# Tuning a two-helix minibinder against a Eubacterium HD domain protein

The starting design was a 66-residue minibinder laying two helices against an HD domain-containing protein from Eubacterium.

Target sequence: MEQSLLIHKAIVYATKAHAGQKRKASDVDYISHPMEVMEILALNNASINLRIAGILHDTVEDTQVTIEDIEKNFGSEVRTLVASHTEDKSKTWHERKQHTVDFLKTATLEEKLLALADLIANARSILYDMDILGDDVWSRFKATKEEEEWYYNGILDSVKEFKTDEKYEKLYKEAEKLCSKIFE

Starting design: MSEEDRAEIARLEVRLRKLRAMARQVERLAADEDGGLSPEQYHEIMTMLFIALLKTAVRIQELRQR

In silico complex, binder last:
Amino acid sequence: MEQSLLIHKAIVYATKAHAGQKRKASDVDYISHPMEVMEILALNNASINLRIAGILHDTVEDTQVTIEDIEKNFGSEVRTLVASHTEDKSKTWHERKQHTVDFLKTATLEEKLLALADLIANARSILYDMDILGDDVWSRFKATKEEEEWYYNGILDSVKEFKTDEKYEKLYKEAEKLCSKIFE
Amino acid sequence: MSEEDRAEIARLEVRLRKLRAMARQVERLAADEDGGLSPEQYHEIMTMLFIALLKTAVRIQELRQR
């Protein structure tokens, strides 16, 4: 009961934060992306804090919300999870993605699962748009298709313990299949 | 898991796909400069879809654990 109210609070918070900001030209799935990340986490029985982090994971990156706001409203565990997805924008694309790949190798199970759910949601979005745009889908990205493939495979390698985890192996296999489809 | 539960999961999975498709379509409409959605309408619609998606996913997960 109380968990249901906290997740609803997170949903309202996230949609308000995102709706209050101009969409970035690079945003393909603005609010629908955190919706799908939350869906994947819920279907896989993620903790309440991890589901909330999925809902909020782009708010600091994309809106006026600060990491301190996240902690104030949702606590230190949610803060830690959201912070694990916050990039240093002073770095190049490759530096930021290399940092993420390296971080995930020693990240917690929940941080790895958030990254896997995020990857799946992004890959599904690309696949959906490929049905409409074909290869032109890649023109929306600052990085090349080959650079994106390197990054996605890097994440999969960094969380490869899921490949043999009875609880998450099906989810990992779905991620592999999606990557194969979008990068073929 | 009972046949009734399995059938309900299948119906909820269809609903989940429809909710995702609706959300994506609203998102594309909002991204269009002339899409006809105010920021307020966008916020309200996406909040409703987000909550519906959550309830559907939670119900599926609950049934799978029986």

The binder's first helix presented R20, R24 and R28 to the target's acidic D29, E36, E39 and D129, while binder E27 hydrogen-bonded to the backbone of target Y30 and I31. The second helix covered a mostly hydrophobic surface, with binder F50 among target I11, T15, I31, P34, M35, M38 and I55.

All structures and outcomes here came from computation, not from measurement. Each round mutated the best design so far, called the working design, and was compared with it.

## Round 1: R28L and L53R

R28L with L53R was predicted to be severely damaging. Binder R28 had formed salt bridges with target D29 and D129, whereas leucine only grazed target I132. Binder R53 gained a salt bridge to target E39 but gave up leucine's contact with target M35, and the binder shifted. Either loss could have contributed, and the starting design stayed.

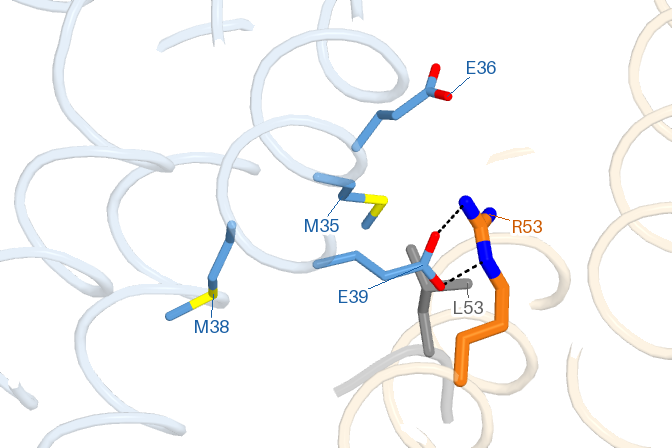
L53R near target M35, M38 and E39, with the old side chain gray, the new one orange and target residues blue. Each close-up shows one of several predicted models, with close polar atoms joined by dashes; the description keeps to bonds found in a majority of the models.

## Round 2: R24F and E27Q

With R24F and E27Q, the design was expected to be a much weaker binder. It could not be placed reliably on the target, so its contacts were unknown. Phenylalanine could not replace binder R24's salt bridges to target D29 and E36, nor glutamine binder E27's to target R23. Both mutations were dropped.

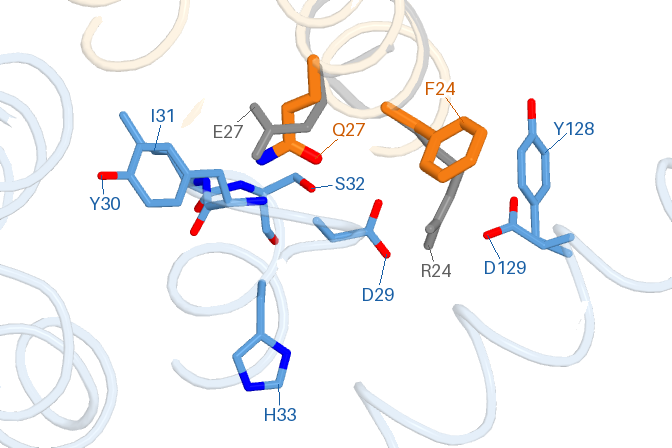
R24F and E27Q laid onto the earlier pose, near target D29, Y30, S32 and Y128.

## Round 3: V14A and E27D

V14A and E27D together were predicted to be advantageous. Binder position 14 made no steady target contact before or after. At 27, aspartate lost the salt bridge to target R23 and sat near the like-charged target D29, but it kept the backbone hydrogen bonds to target Y30 and I31 and added bonds to target S32. The shorter acid may have fitted this backbone better, though V14A was never tested separately. The pair entered the working design.

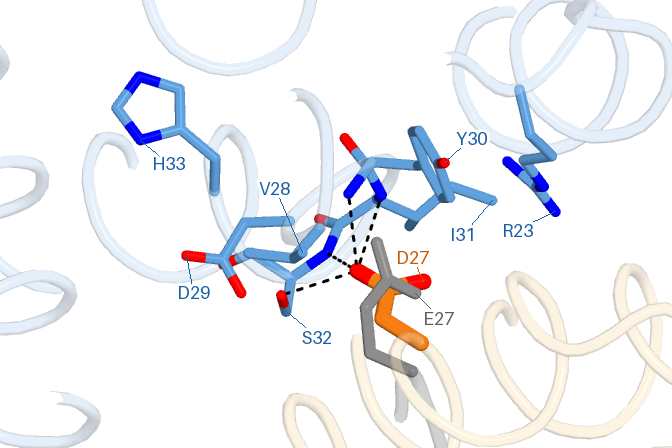
E27D beside target R23 and the stretch from V28 to H33.

## Round 4: D27E and Q61E

Combining D27E with Q61E gave what was expected to be a far weaker binder, and it was discarded. No dependable pose emerged. Binder position 27 had merely returned to its starting residue, which cast suspicion on the new charge at 61, where glutamine had touched target N45.

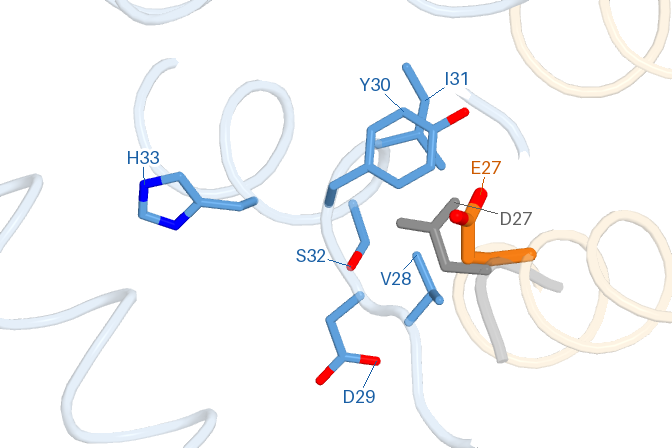
D27E with target D29, Y30, I31 and S32.

## Round 5: L53V and L54E

The L53V and L54E variant was expected to be a stronger binder and became the working design. Binder V53 kept leucine's contacts with target M35 and E39. Binder E54 lost touch with target I11 but still lay against target I7 and M38, and it formed a salt bridge with target R51. Glutamate plausibly suited this spot, where hydrophobic surface meets a positive charge, although the two mutations were not separated.

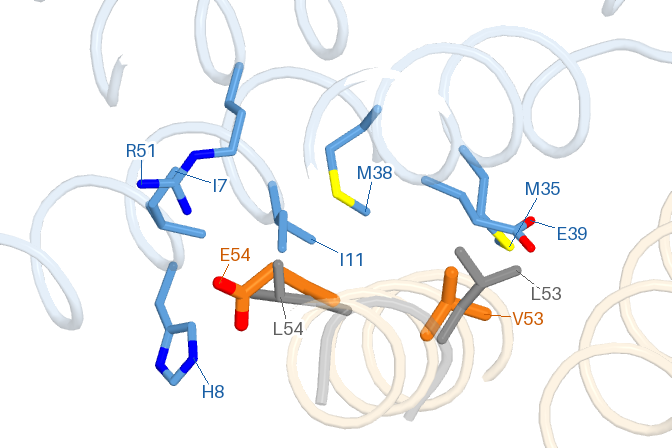
L53V and L54E among target I7, I11, M35, M38, E39 and R51.

## Round 6: A30V and Q61N

A30V and Q61N were predicted to be tolerated, with no real gain, so the working design stood. Binder position 30 only brushed target R23 with either side chain. Binder N61, like the longer amide before it, touched target L43 and hydrogen-bonded to target N45.

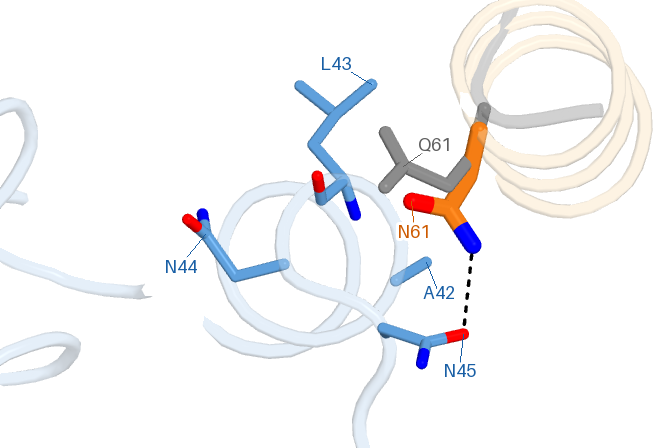
Q61N next to target L43 and N45.

## Round 7: A23Q and F50D

The prediction for A23Q with F50D was heavily damaging, and neither was kept. The binder found no convincing placement. Binder F50 had filled the hydrophobic hollow around target I11, M35 and M38, where burying a charged aspartate would probably be costly. Glutamine may also have been too large for binder A23's place against target M35.

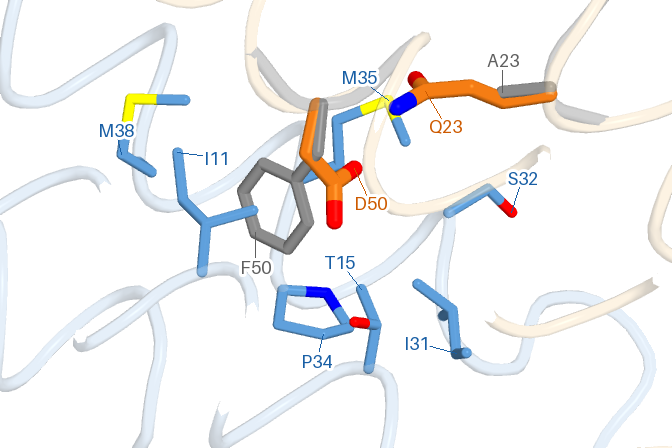
A23Q and F50D laid onto the earlier pose, near target I11, I31, M35 and M38.

## Round 8: R24H and T47D

R24H plus T47D was expected to make a weaker binder and was set aside. Binder H24 hydrogen-bonded to target S32, but arginine's salt bridge to target D29 and contact with target Y128 were gone. Binder D47 preserved threonine's hydrogen bond to target T15, making position 24 the likelier cause.

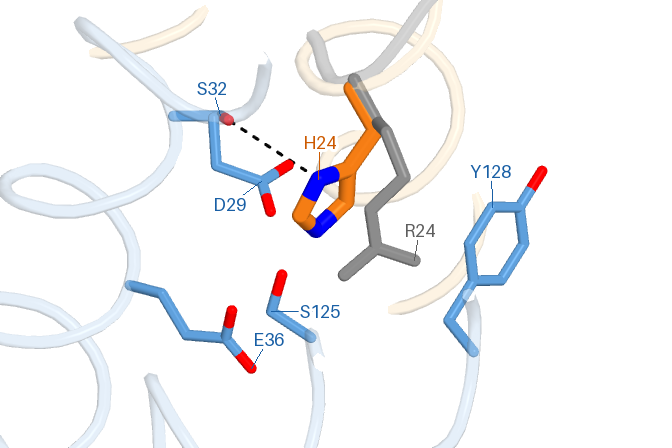
R24H among target D29, S32, E36 and Y128.

## Round 9: T47R and A57S

T47R and A57S were predicted to be very damaging as a pair, and were not retained. The binder's position became uncertain. Arginine may have crowded the site where binder T47 bonded to target T15, while serine brought a hydroxyl to binder A57's nonpolar contact with target L43.

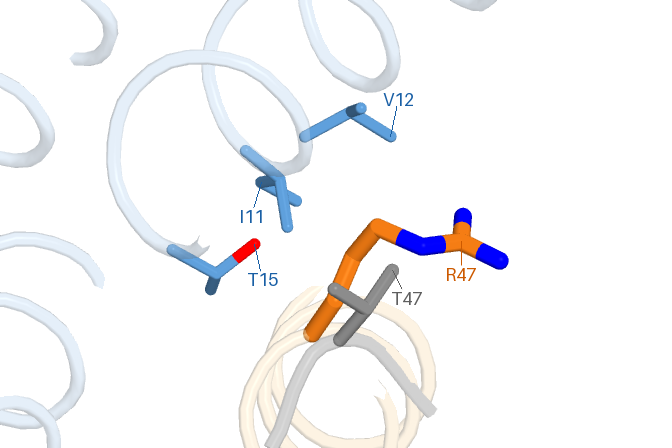
T47R laid onto the earlier pose, near target I11, V12 and T15.

## Round 10: H43Y and F50K

A much weaker binder was expected from H43Y and F50K, so the working design was unchanged. With no trustworthy pose, the reason could only be inferred. Lysine at binder position 50 would bring a charge into the hydrophobic hollow, as aspartate had. Tyrosine also added bulk where binder H43 had rested against target T15 and K16.

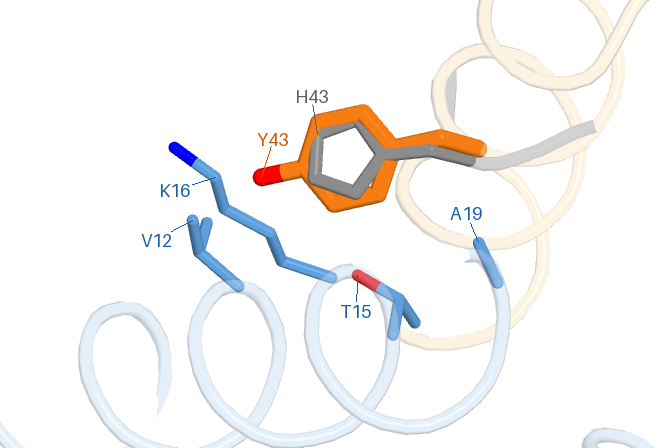
H43Y laid onto the earlier pose, near target T15, K16 and A19.

## Round 11: R28K and Y42H

R28K with Y42H was predicted to be tolerated, but offered no advantage and was not adopted. Binder K28 lost arginine's salt bridges to target D29 and D129 and hardly reached target Y128. Binder H42 still covered target A19, Y30 and I31, without tyrosine's hydrogen bond to the I31 backbone. The contacts did not explain why these losses cost so little.

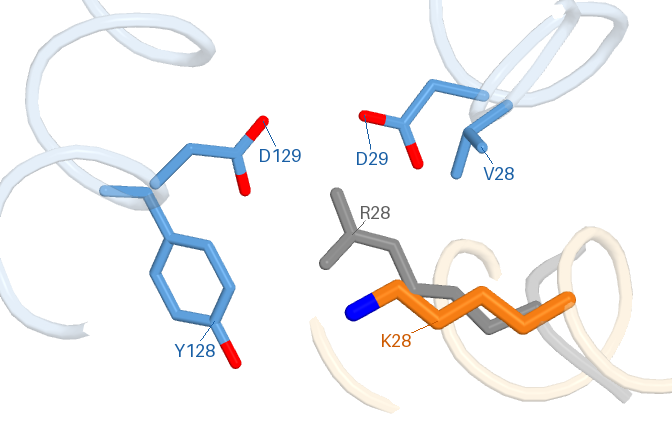
R28K near target V28, D29, Y128 and D129.

## Round 12: R24E and E54H

Together, R24E and E54H were predicted to be damaging and were left behind. Binder E24 lost the salt bridge to target D29 and put a negative charge near target E36. Binder H54 still touched target I7 and M38, but met target R51 with a hydrogen bond instead of a salt bridge. Weaker charge pairing at either site could account for the result.

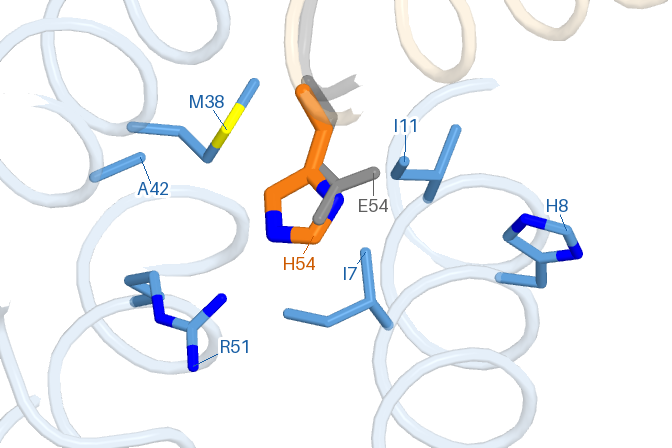
E54H among target I7, M38 and R51.

## Round 13: L16Q, R20H, R28Y and I60F

The variant carrying L16Q, R20H, R28Y and I60F was expected to be a substantially weaker binder. Binder Q16 and H20 both hydrogen-bonded to target E39, but R20's salt bridge to it disappeared. Binder Y28 touched target V28 without pairing with D29 or D129, and binder F60 stayed against target L43. Removing two positive charges facing an acidic surface was a plausible cause. None of the four was kept.

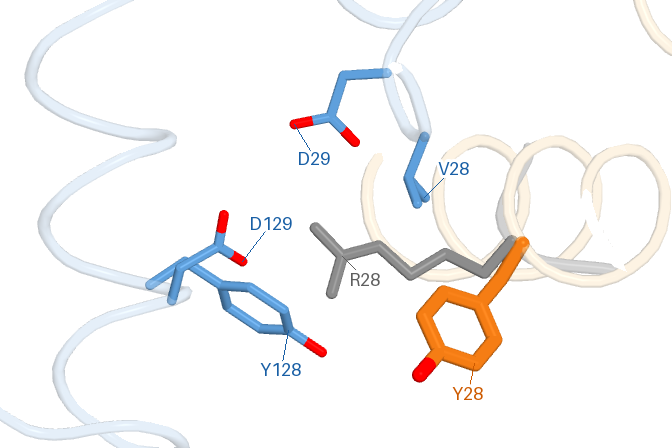
R28Y near target V28, D29, Y128 and D129.

## Round 14: E3A, H43Q, F50M and Q61V

E3A, H43Q, F50M and Q61V were jointly predicted to be advantageous, and all joined the working design. Binder position 3 had no steady target contact, and binder Q43 kept histidine's contacts with target T15 and K16. Binder M50 remained against target I11, M35, M38 and I55 but no longer reached T15, I31 or P34. Binder V61 touched target L43 and N45 without glutamine's hydrogen bond. Flexible methionine may have settled more easily into the hollow, but the contacts gave no clear explanation, and no single mutation could be credited.

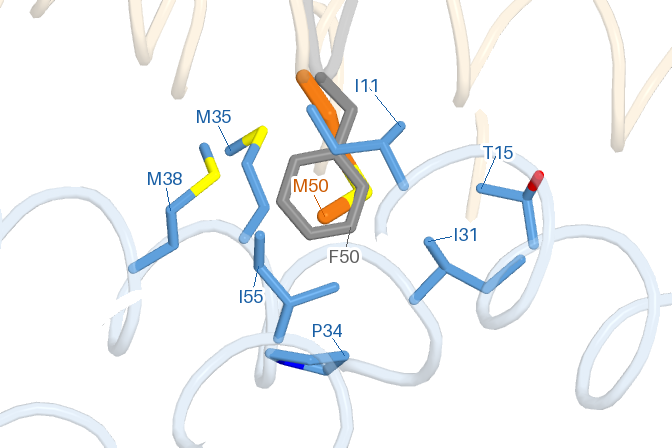
F50M among target I11, M35, M38 and I55.

## Round 15: D27E and E54Y

For D27E with E54Y, the prediction was a tolerated change with no clear benefit, and the working design remained. Binder E27 regained the salt bridge to target R23 and bonded to the backbone of target I31 and S32. Binder Y54 traded the salt bridge with target R51 for a hydrogen bond and extended to target A42. Glutamate's acceptability at 27 pointed again to Q61E in round 4, though the surrounding sequence differed.

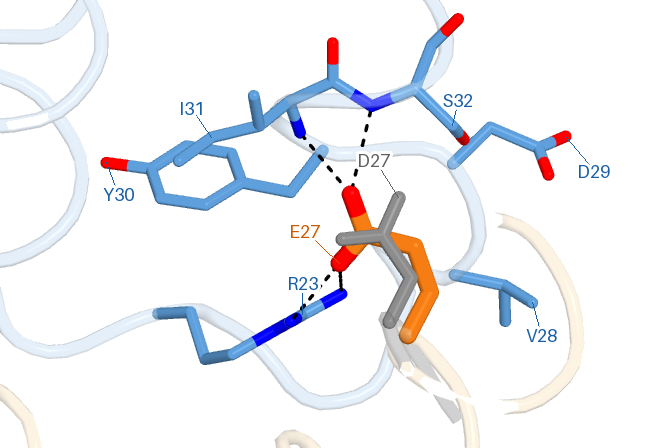
D27E beside target R23, Y30, I31 and S32.

## The final design

The best design came from round 14 and carried E3A, V14A, E27D, H43Q, F50M, L53V, L54E and Q61V. It had a confidently modelled interface and was expected to be a far stronger binder than the start.

Final sequence: MSAEDRAEIARLEARLRKLRAMARQVDRLAADEDGGLSPEQYQEIMTMLMIAVEKTAVRIVELRQR

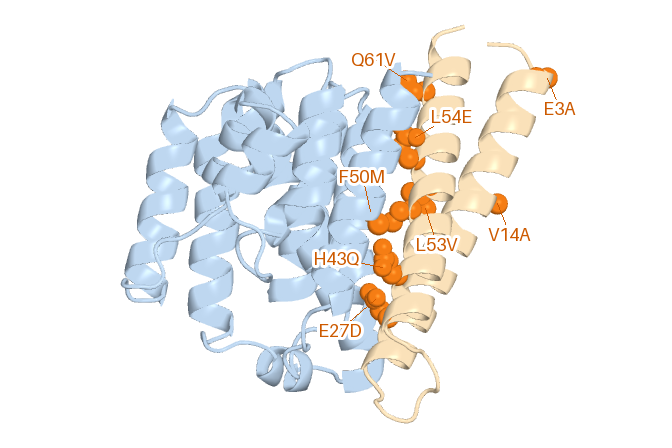
The final complex, with the target pale blue, the binder pale orange and side chains that differ from the start as orange spheres.

## What this target wants

Because mutations came in groups, these preferences are inferences. The predictions favored a hydrophobic side chain at binder position 50, methionine or phenylalanine, against target I11, M35, M38 and I55. Both variants with a charge there fared very badly. The best design surrounded it with nonpolar I51, V53 and A57, and a small T47 bonding to target T15.

Facing the target's acidic D29, E36, E39 and D129, the predictions favored arginines at binder positions 20, 24 and 28. Every variant replacing R24 fared worse, while lysine was tolerated at 28.

They also favored an acid at binder position 27, aspartate or glutamate, to hydrogen-bond with the target backbone around I31. Binder position 54 suited glutamate or tyrosine, each able to cover target I7 and M38 while engaging R51. Position 61 accepted several neutral residues, and the predictions argued tentatively against an acid there.